User: What is the target?

Reply: A leucine rich repeat variant protein from Serratia, possibly just one domain. The site is mostly helical, mixing hydrophobic side chains with charged and polar ones.

User: Here is the target: MINSAKEFITLRESDNPDDYHRAIHEDIHADVWDDVIDNHPDMKVWIIANKNVPLRILKKLVNDQNKDVRFSIAMKRKLDFDLFDKLASDEDYSVRLCIARNKKVPTEILKKLSNDHEETIREVANQKLGN

And the starting antibody Fv: VH: QVQLQESGPGLVAPSQSLSITCTVSGFILDDDILNWVRQPPGKGLEWLGMIMDDIFTNYNSALKSRLSISKDNSKSQVFLKMNSLHTDDTARYYCARFRPSPRTYWGQGTTLTVSS VL: DIVLTQSPASLSASVGETVTITCRASGNRHNQTAWYQQKQGKSPQLLVYSASKLADGVPSRFSGSGSGTQYSLKINSLQPEDFGSYYCQHRSLPPATFGGGTKLEIK

Predicted starting complex, target first:
């Protein structure tokens, strides 16, 4: 278990592959999530990459002004419908494309993306819909 | 220790396709992001694209119609493919790992010459 | 894609001088900026990450600063080994774009 923001950052910044692996896969103490996102904004993308990130943290960050943070959320397979819907309407092309490619994307969200103004996004959505 | 090694064809004719392999060691490819960067002779660095997880690739917008990046985690290899080569694609091609880390890892690069 | 505008494109300076290279991003990058040094014929070497943190083994005469869309690399008291090319980079998911480079030459 990762018990502090300092420990998380140390593991994430390490050259040791075992430390990098721990930062991605190990459980993180509940208070550490909020500490990192409040006090270490450059680490938001990397704490979202942890496989145990809570849905509440994803919801807290879905409106982040940094598109890289929103893109990191869009890659997660544990999104609920509201997160899928929000990110499918994102202003950023790469965020919407990431949602279209997401393995867990709901059919209703794919139908929305099949009408996206970007041709590449429409193509991916239609392919998954079987059109 | 982290190592990256590019291998490619060296010389290719215009309109043909490029395939370059990056072989990695010293880190878990499944958990990481691999990037491709090129540098034409006497010019700057140009990011080409990346792959993360088994399913996500992203590409330089100007080149995305010609690029494909894939990987084989069991062989610790990442592949760059580029179609419809021009002489302007002549460059040294690097694979690289960029993270919020006090170190960044680059391969030595492999030179591609696109010439008749 | 985010465009990084780096200036100057080239710079001549003497050993012992202090120089500053700037990088302007077309969008806010939240301190995800890195700086690289590249010697002729070599792979780029990381100097600065997260806008202002020094990479391992980088002398303290190098410093990075900036936030939002404006970033700088400062080199105090230039040494002979500091001559070469310098690049800023946006280092986050995606894209990982580079600035156009600055060639630092001995005067």
């Amino acid at each position: 278990m990762i018990n502090s923001a300092k420990e998380f950052i140390t593991l994430r910044e390490s050259d040791n592959p075992d430390d990098y692996h721990r930062a991605i896969h190990e459980d993180i103490h509940a208070d550490v999530w909020d500490d990192v996102i409040d006090n270490h904004p450059d680490m938001k993308v990397w704490i979202i990459a942890n496989k145990n990130v809570p849905l509440r943290i994803l919801k807290k960050l879905v409106n982040d002004q940094n598109k890289d943070v929103r893109f990191s959320i869009a890659m997660k397979r544990k999104l609920d419908f509201d997160l899928f819907d929000k990110l499918a309407s994102d202003e950023d092309y790469s965020v919407r494309l990431c949602i279209a490619r997401n393995k867990k994307v709901p059919t209703e969200i794919l139908k929305k993306l099949s009408n996206d103004h970007e041709e590449t996004i429409r193509e991916v959505a239609n392919q998954k819909l079987g059109n | 220790q982290v190592q990256l090694q590019e291998s490619g064809p060296g010389l290719v004719a215009p309109s043909q396709s490029l395939s370059i392999t990056c072989t990695v060691s010293g880190f878990i490819l499944d958990d990481d992001i691999l990037n491709w960067v090129r540098q034409p002779p006497g010019k700057g660095l140009e990011w080409l694209g990346m792959i993360m997880d088994d399913i996500f690739t992203n590409y330089n917008s100007a080149l995305k119609s010609r690029l494909s990046i894939s990987k084989d985690n069991s062989k610790s290899q990442v592949f760059l493919k580029m179609n419809s080569l021009h002489t302007d694609d002549t460059a040294r091609y690097y694979c690289a790992r960029f993270r919020p880390s006090p170190r960044t890892y680059w391969g030595q690069g492999t030179t591609l010459t696109v010439s008749s | 894609d985010i465009v990084l505008t780096q200036s100057p494109a080239s710079l001549s300076a003497s050993v012992g001088e202090t120089v500053t290279i700037t990088c302007r991003a077309s969008g806010n990058r939240h301190n995800q900026t890195a700086w690289y040094q590249q010697k002729q014929g070599k792979s780029p070497q990381l100097l600065v990450y997260s806008a202002s943190k020094l990479a391992d083994g980088v002398p303290s005469r190098f410093s990075g600063s900036g936030s939002g869309t404006q970033y700088s690399l400062k080199i105090n008291s230039l040494q002979p080994e500091d001559f070469g090319s310098y690049y800023c980079q946006h280092r986050s998911l995606p894209p990982a774009t580079f600035g156009g480079g600055t060639k630092l030459e001995i005067k």

How should I read your answers?

Reply: All structures and binding effects are computed, not measured. Numbering runs sequentially along each chain. Binder residues carry VH or VL; the rest are the target's. The reference is the best design so far.

User: Do VH D31K and VL K53S improve affinity over the starting reference?

Reply: No, predicted affinity is poorer. VH D31 hydrogen-bonds to Y20, H21 and H25, while VL K53 forms salt bridges with E13 and D42. The variant cannot be placed reliably, and either charge change could be responsible.

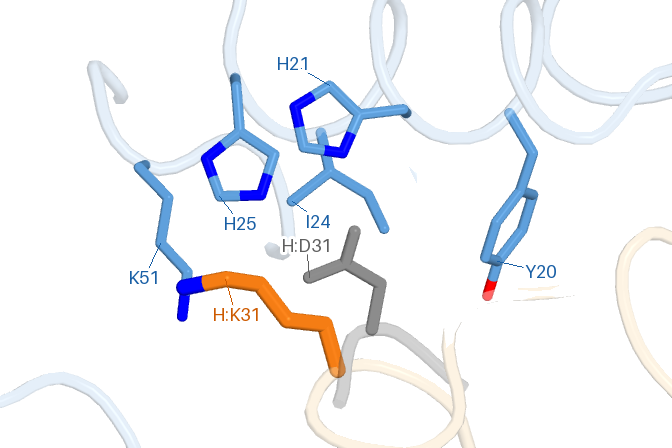
VH D31K overlaid on the reference pose near Y20, H21 and H25, with the old side chain gray, the new orange and target residues blue. Only one of the repeated predictions is pictured each time, with dashes for its possible hydrogen bonds; a bond that most other predictions lack is treated as absent in the text.

User: Are VH R99K and VL S50T likely to strengthen binding?

Reply: No, they are predicted to be neutral. Lysine keeps the arginine's packing on Y20 but loses its hydrogen bond to the S14 backbone, suggesting that bond is dispensable. Either residue at VL 50 only grazes D42.

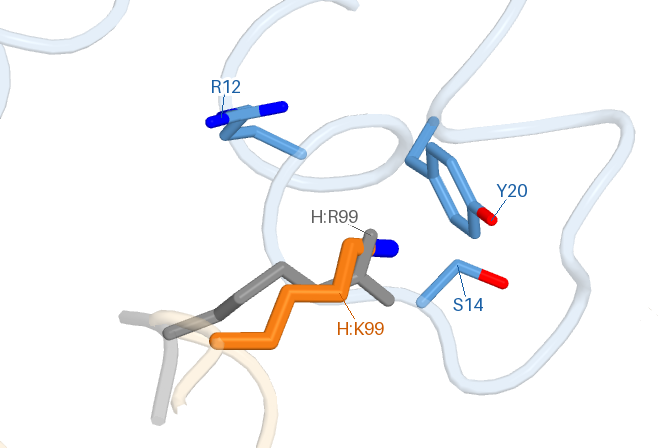
VH R99K beside R12, S14 and Y20.

User: Should VH R99V with VL P94L be avoided?

Reply: No, predicted binding rises sharply, making this the reference. Valine gives up the S14 and Y20 contacts. In CDR-L3, leucine extends proline's packing on F71 to K67 and S94, and neighboring VL L93 gains a backbone hydrogen bond to D68. Fuller packing plausibly helps, though neither mutation is isolated.

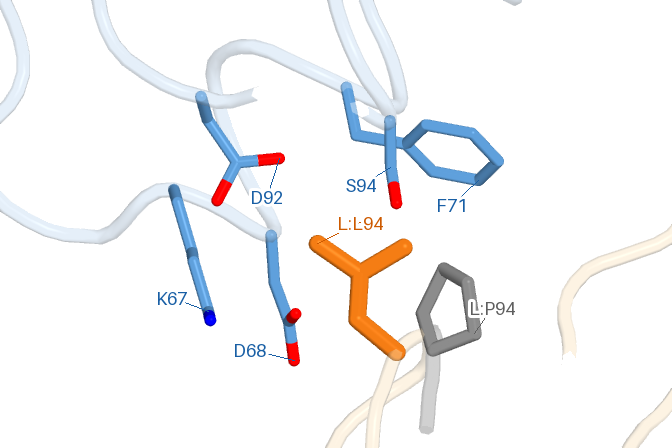
VL P94L beside K67, F71 and S94.

User: Rate VH P100T: helps, hurts, or neutral?

Reply: Neutral, by prediction. This CDR-H3 position keeps its packing on W46 and trades R12 for Y20, apparently an even exchange.

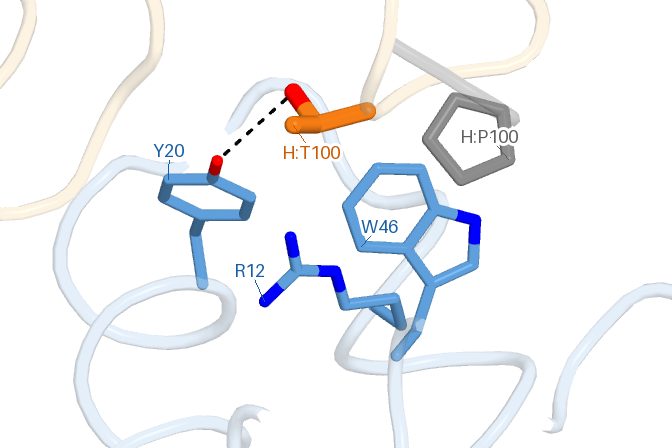
VH P100T beside R12, Y20 and W46.

User: Do VH F56L and VL Q32R favor binding or disfavor it?

Reply: They strongly disfavor it in the model. VH F56 packs on F71 and C98, and VL Q32 hydrogen-bonds to N66 and D68. No dependable pose emerges, so lost aromatic packing and a poorly fitting arginine are both possible causes.

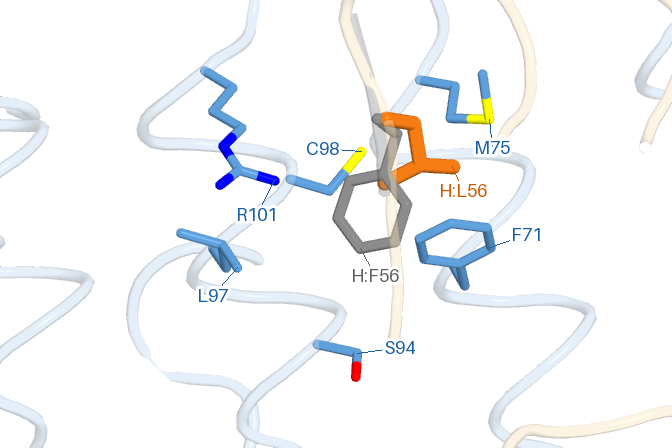
VH F56L overlaid on the reference pose near F71, M75 and C98.

User: Verdict on VL H30Y with VL L93S?

Reply: Predicted to be very detrimental. VL H30 rests against N66, and VL L93 against D68 and F71. The variant's pose is uncertain. Serine would remove hydrophobic bulk beside F71, but the larger tyrosine may also matter.

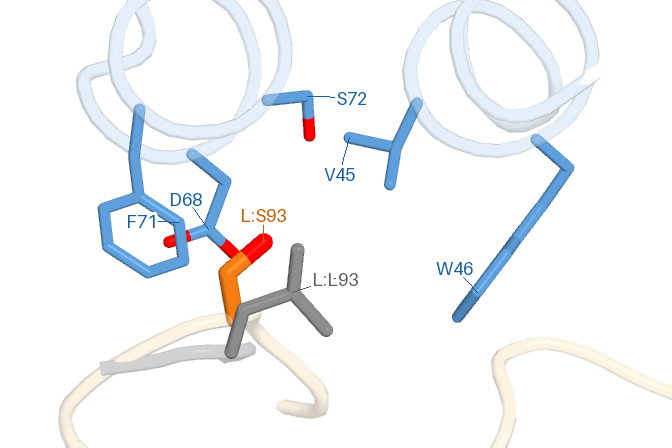
VL L93S overlaid on the reference pose near V45, D68 and F71.

User: Do VH R97K and VH P100L give better affinity than the reference has?

Reply: No, computed affinity is poorer. Either residue at VH 97 merely brushes Y20. Leucine keeps proline's W46 contact and replaces its packing on R12 with a backbone hydrogen bond. These contacts do not explain the decline.

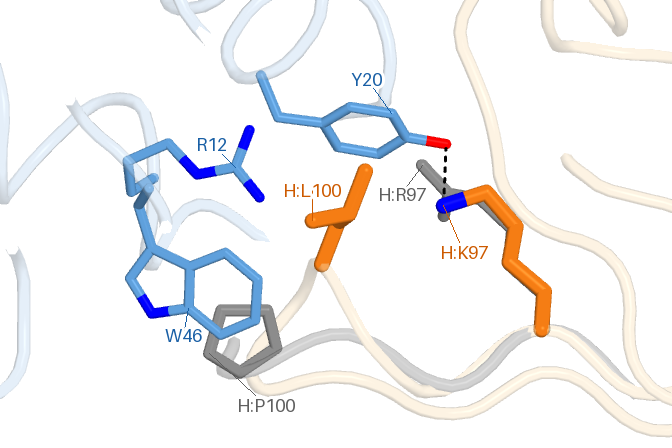
VH P100L and VH R97K near R12, Y20 and W46, with the earlier binder overlaid on the new pose.

User: Is VH D32A likely to strengthen binding?

Reply: No, it is expected to weaken it. The CDR-H1 aspartate packs on Y20, which alanine hardly reaches. VL contacts with N66 and D68 also slip, so the aspartate may help seat the whole Fv.

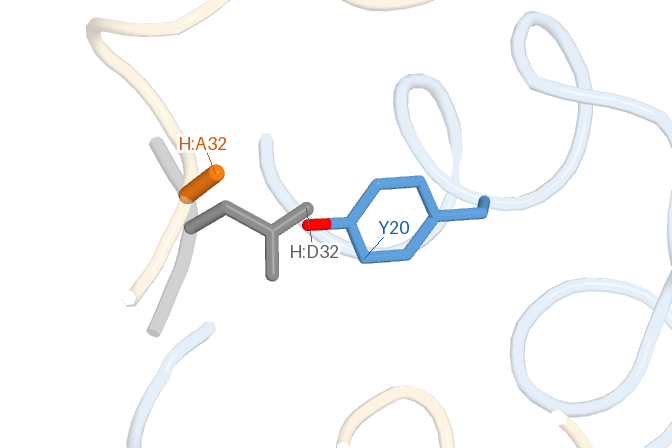
VH D32A beside Y20.

User: Should VH R103W be avoided?

Reply: Yes, predicted binding drops steeply. The CDR-H3 arginine packs against D15 and forms a salt bridge with it. Bulky, uncharged tryptophan cannot supply that pairing, which may be why no convincing pose appears.

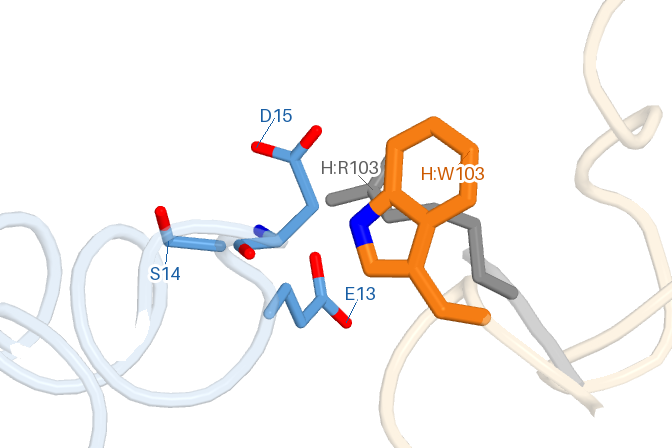
VH R103W beside E13, S14 and D15.

User: How does VH F56L rate alone?

Reply: It hurts predicted binding. Leucine leaves F71 and C98 for M75, suggesting the CDR-H2 ring fits this hydrophobic patch better. The loss is milder than with VL Q32R included, so that arginine probably adds harm.

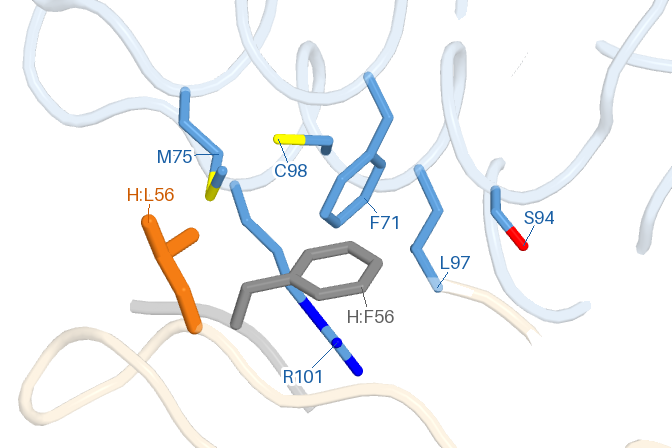
VH F56L beside F71, M75 and C98.

User: Does VL S92K favor binding or disfavor it?

Reply: It heavily disfavors modeled binding. Serine hydrogen-bonds to D68, while the lysine variant has no trustworthy pose. Despite the nearby acid, lysine may be too long, or repelled by K67.

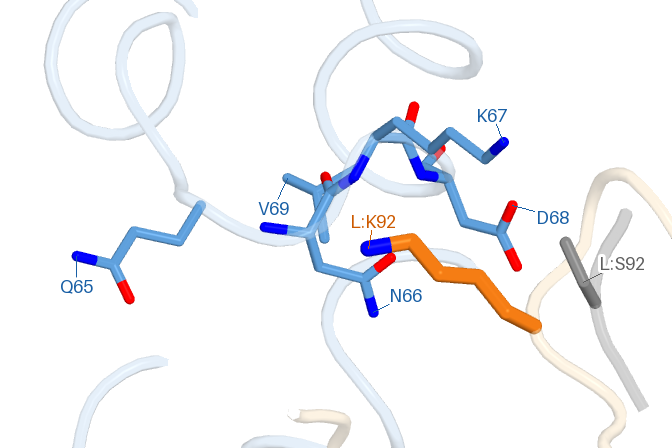
VL S92K overlaid on the reference pose near N66, K67 and D68.

User: Verdict on VH R103K?

Reply: Neutral in the prediction. Lysine loses the packing on D15 but keeps the salt bridge. Set against the tryptophan result, this suggests positive charge is what counts.

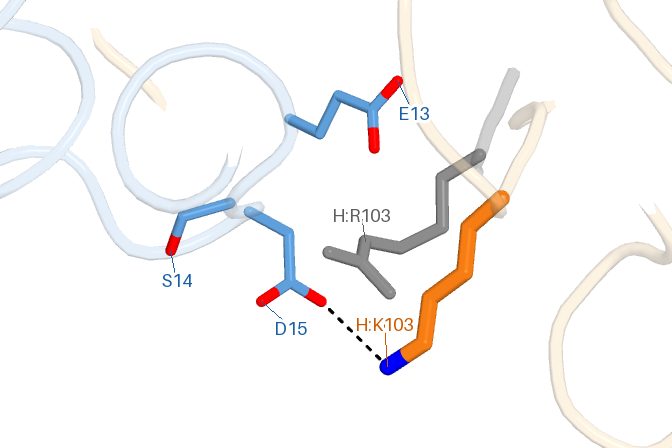
VH R103K beside E13, S14 and D15.

User: Does VL L94Y improve affinity over the reference?

Reply: Yes, predicted affinity is better, and this becomes the reference. Tyrosine retains leucine's packing on K67, F71 and S94, adding a hydrogen bond to D92 and a backbone one to K67. A ring tipped with a hydroxyl seems to suit a hydrophobic patch with an acidic edge.

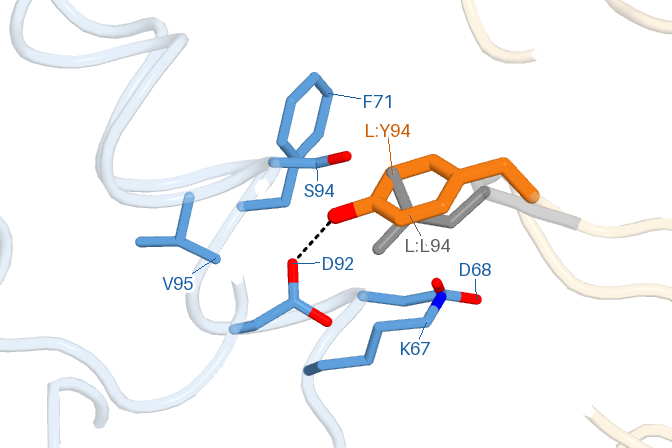
VL L94Y beside K67, F71, D92 and S94.

User: Are VH Y105R and VL S92K likely to strengthen binding?

Reply: No, they are predicted to weaken it greatly, leaving the pose unresolved. In the reference, VH Y105 only skims D15, and VL S92 skims K67 and D68. The lysine was already damaging alone, so the arginine's effect is unclear.

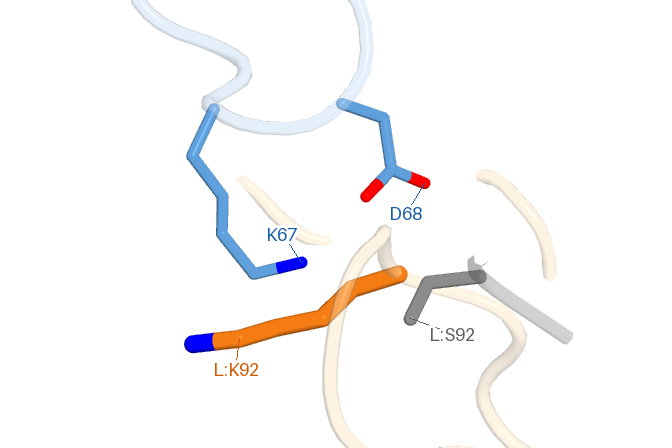
VL S92K overlaid on the reference pose near K67 and D68.

User: Should VH F56W with VL Y94L be avoided?

Reply: Yes, computed binding drops. Tryptophan shifts VH 56 from F71 and S94 to M75, C98 and R101. Leucine keeps tyrosine's packing but loses its hydrogen bonds to K67 and D92. That reversal could explain the drop, and tryptophan evidently does not make up for it.

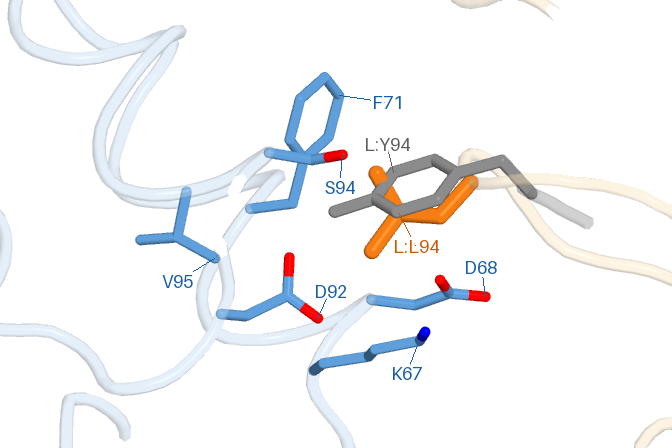
VL Y94L beside K67, F71, D92 and S94.

User: Which design is best overall?

Reply: The one carrying VH R99V and VL P94Y, reached through leucine. Its predicted binding is far better than the start's, with moderate confidence in the interface.

Its sequence is: VH: QVQLQESGPGLVAPSQSLSITCTVSGFILDDDILNWVRQPPGKGLEWLGMIMDDIFTNYNSALKSRLSISKDNSKSQVFLKMNSLHTDDTARYYCARFVPSPRTYWGQGTTLTVSS VL: DIVLTQSPASLSASVGETVTITCRASGNRHNQTAWYQQKQGKSPQLLVYSASKLADGVPSRFSGSGSGTQYSLKINSLQPEDFGSYYCQHRSLYPATFGGGTKLEIK

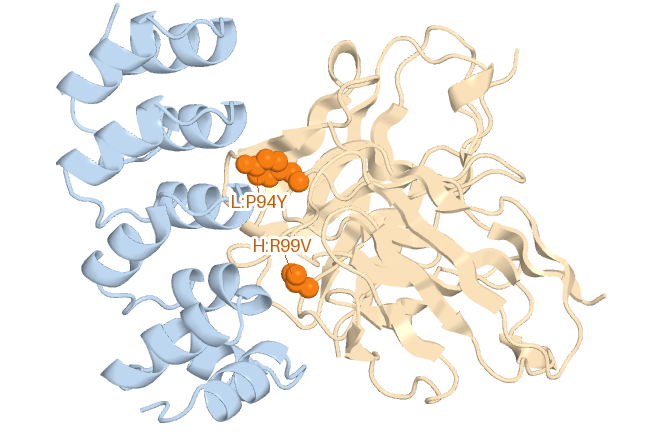
The final complex, target pale blue and binder pale orange, with side chains that differ from the start as orange spheres.

User: What does this target want from a binder?

Reply: The predictions favor hydrophobic packing around F71, with polar partners nearby. That means tyrosine at VL 94, also reaching D92, and phenylalanine at VH 56. Leucine at VL 93 and glutamine at VL 32 engage D68, though neither is changed alone.

On the other side, they favor arginine or lysine at VH 103 for D15 and aspartate over alanine at VH 32 near Y20. VH 100 accepts proline or threonine, and VH 99 can be valine, which ends up against W46.

They argue against lysine at VL 92, tryptophan at VH 103, leucine at VH 56 and probably arginine at VL 32. An acid nearby does not by itself make a new positive charge welcome.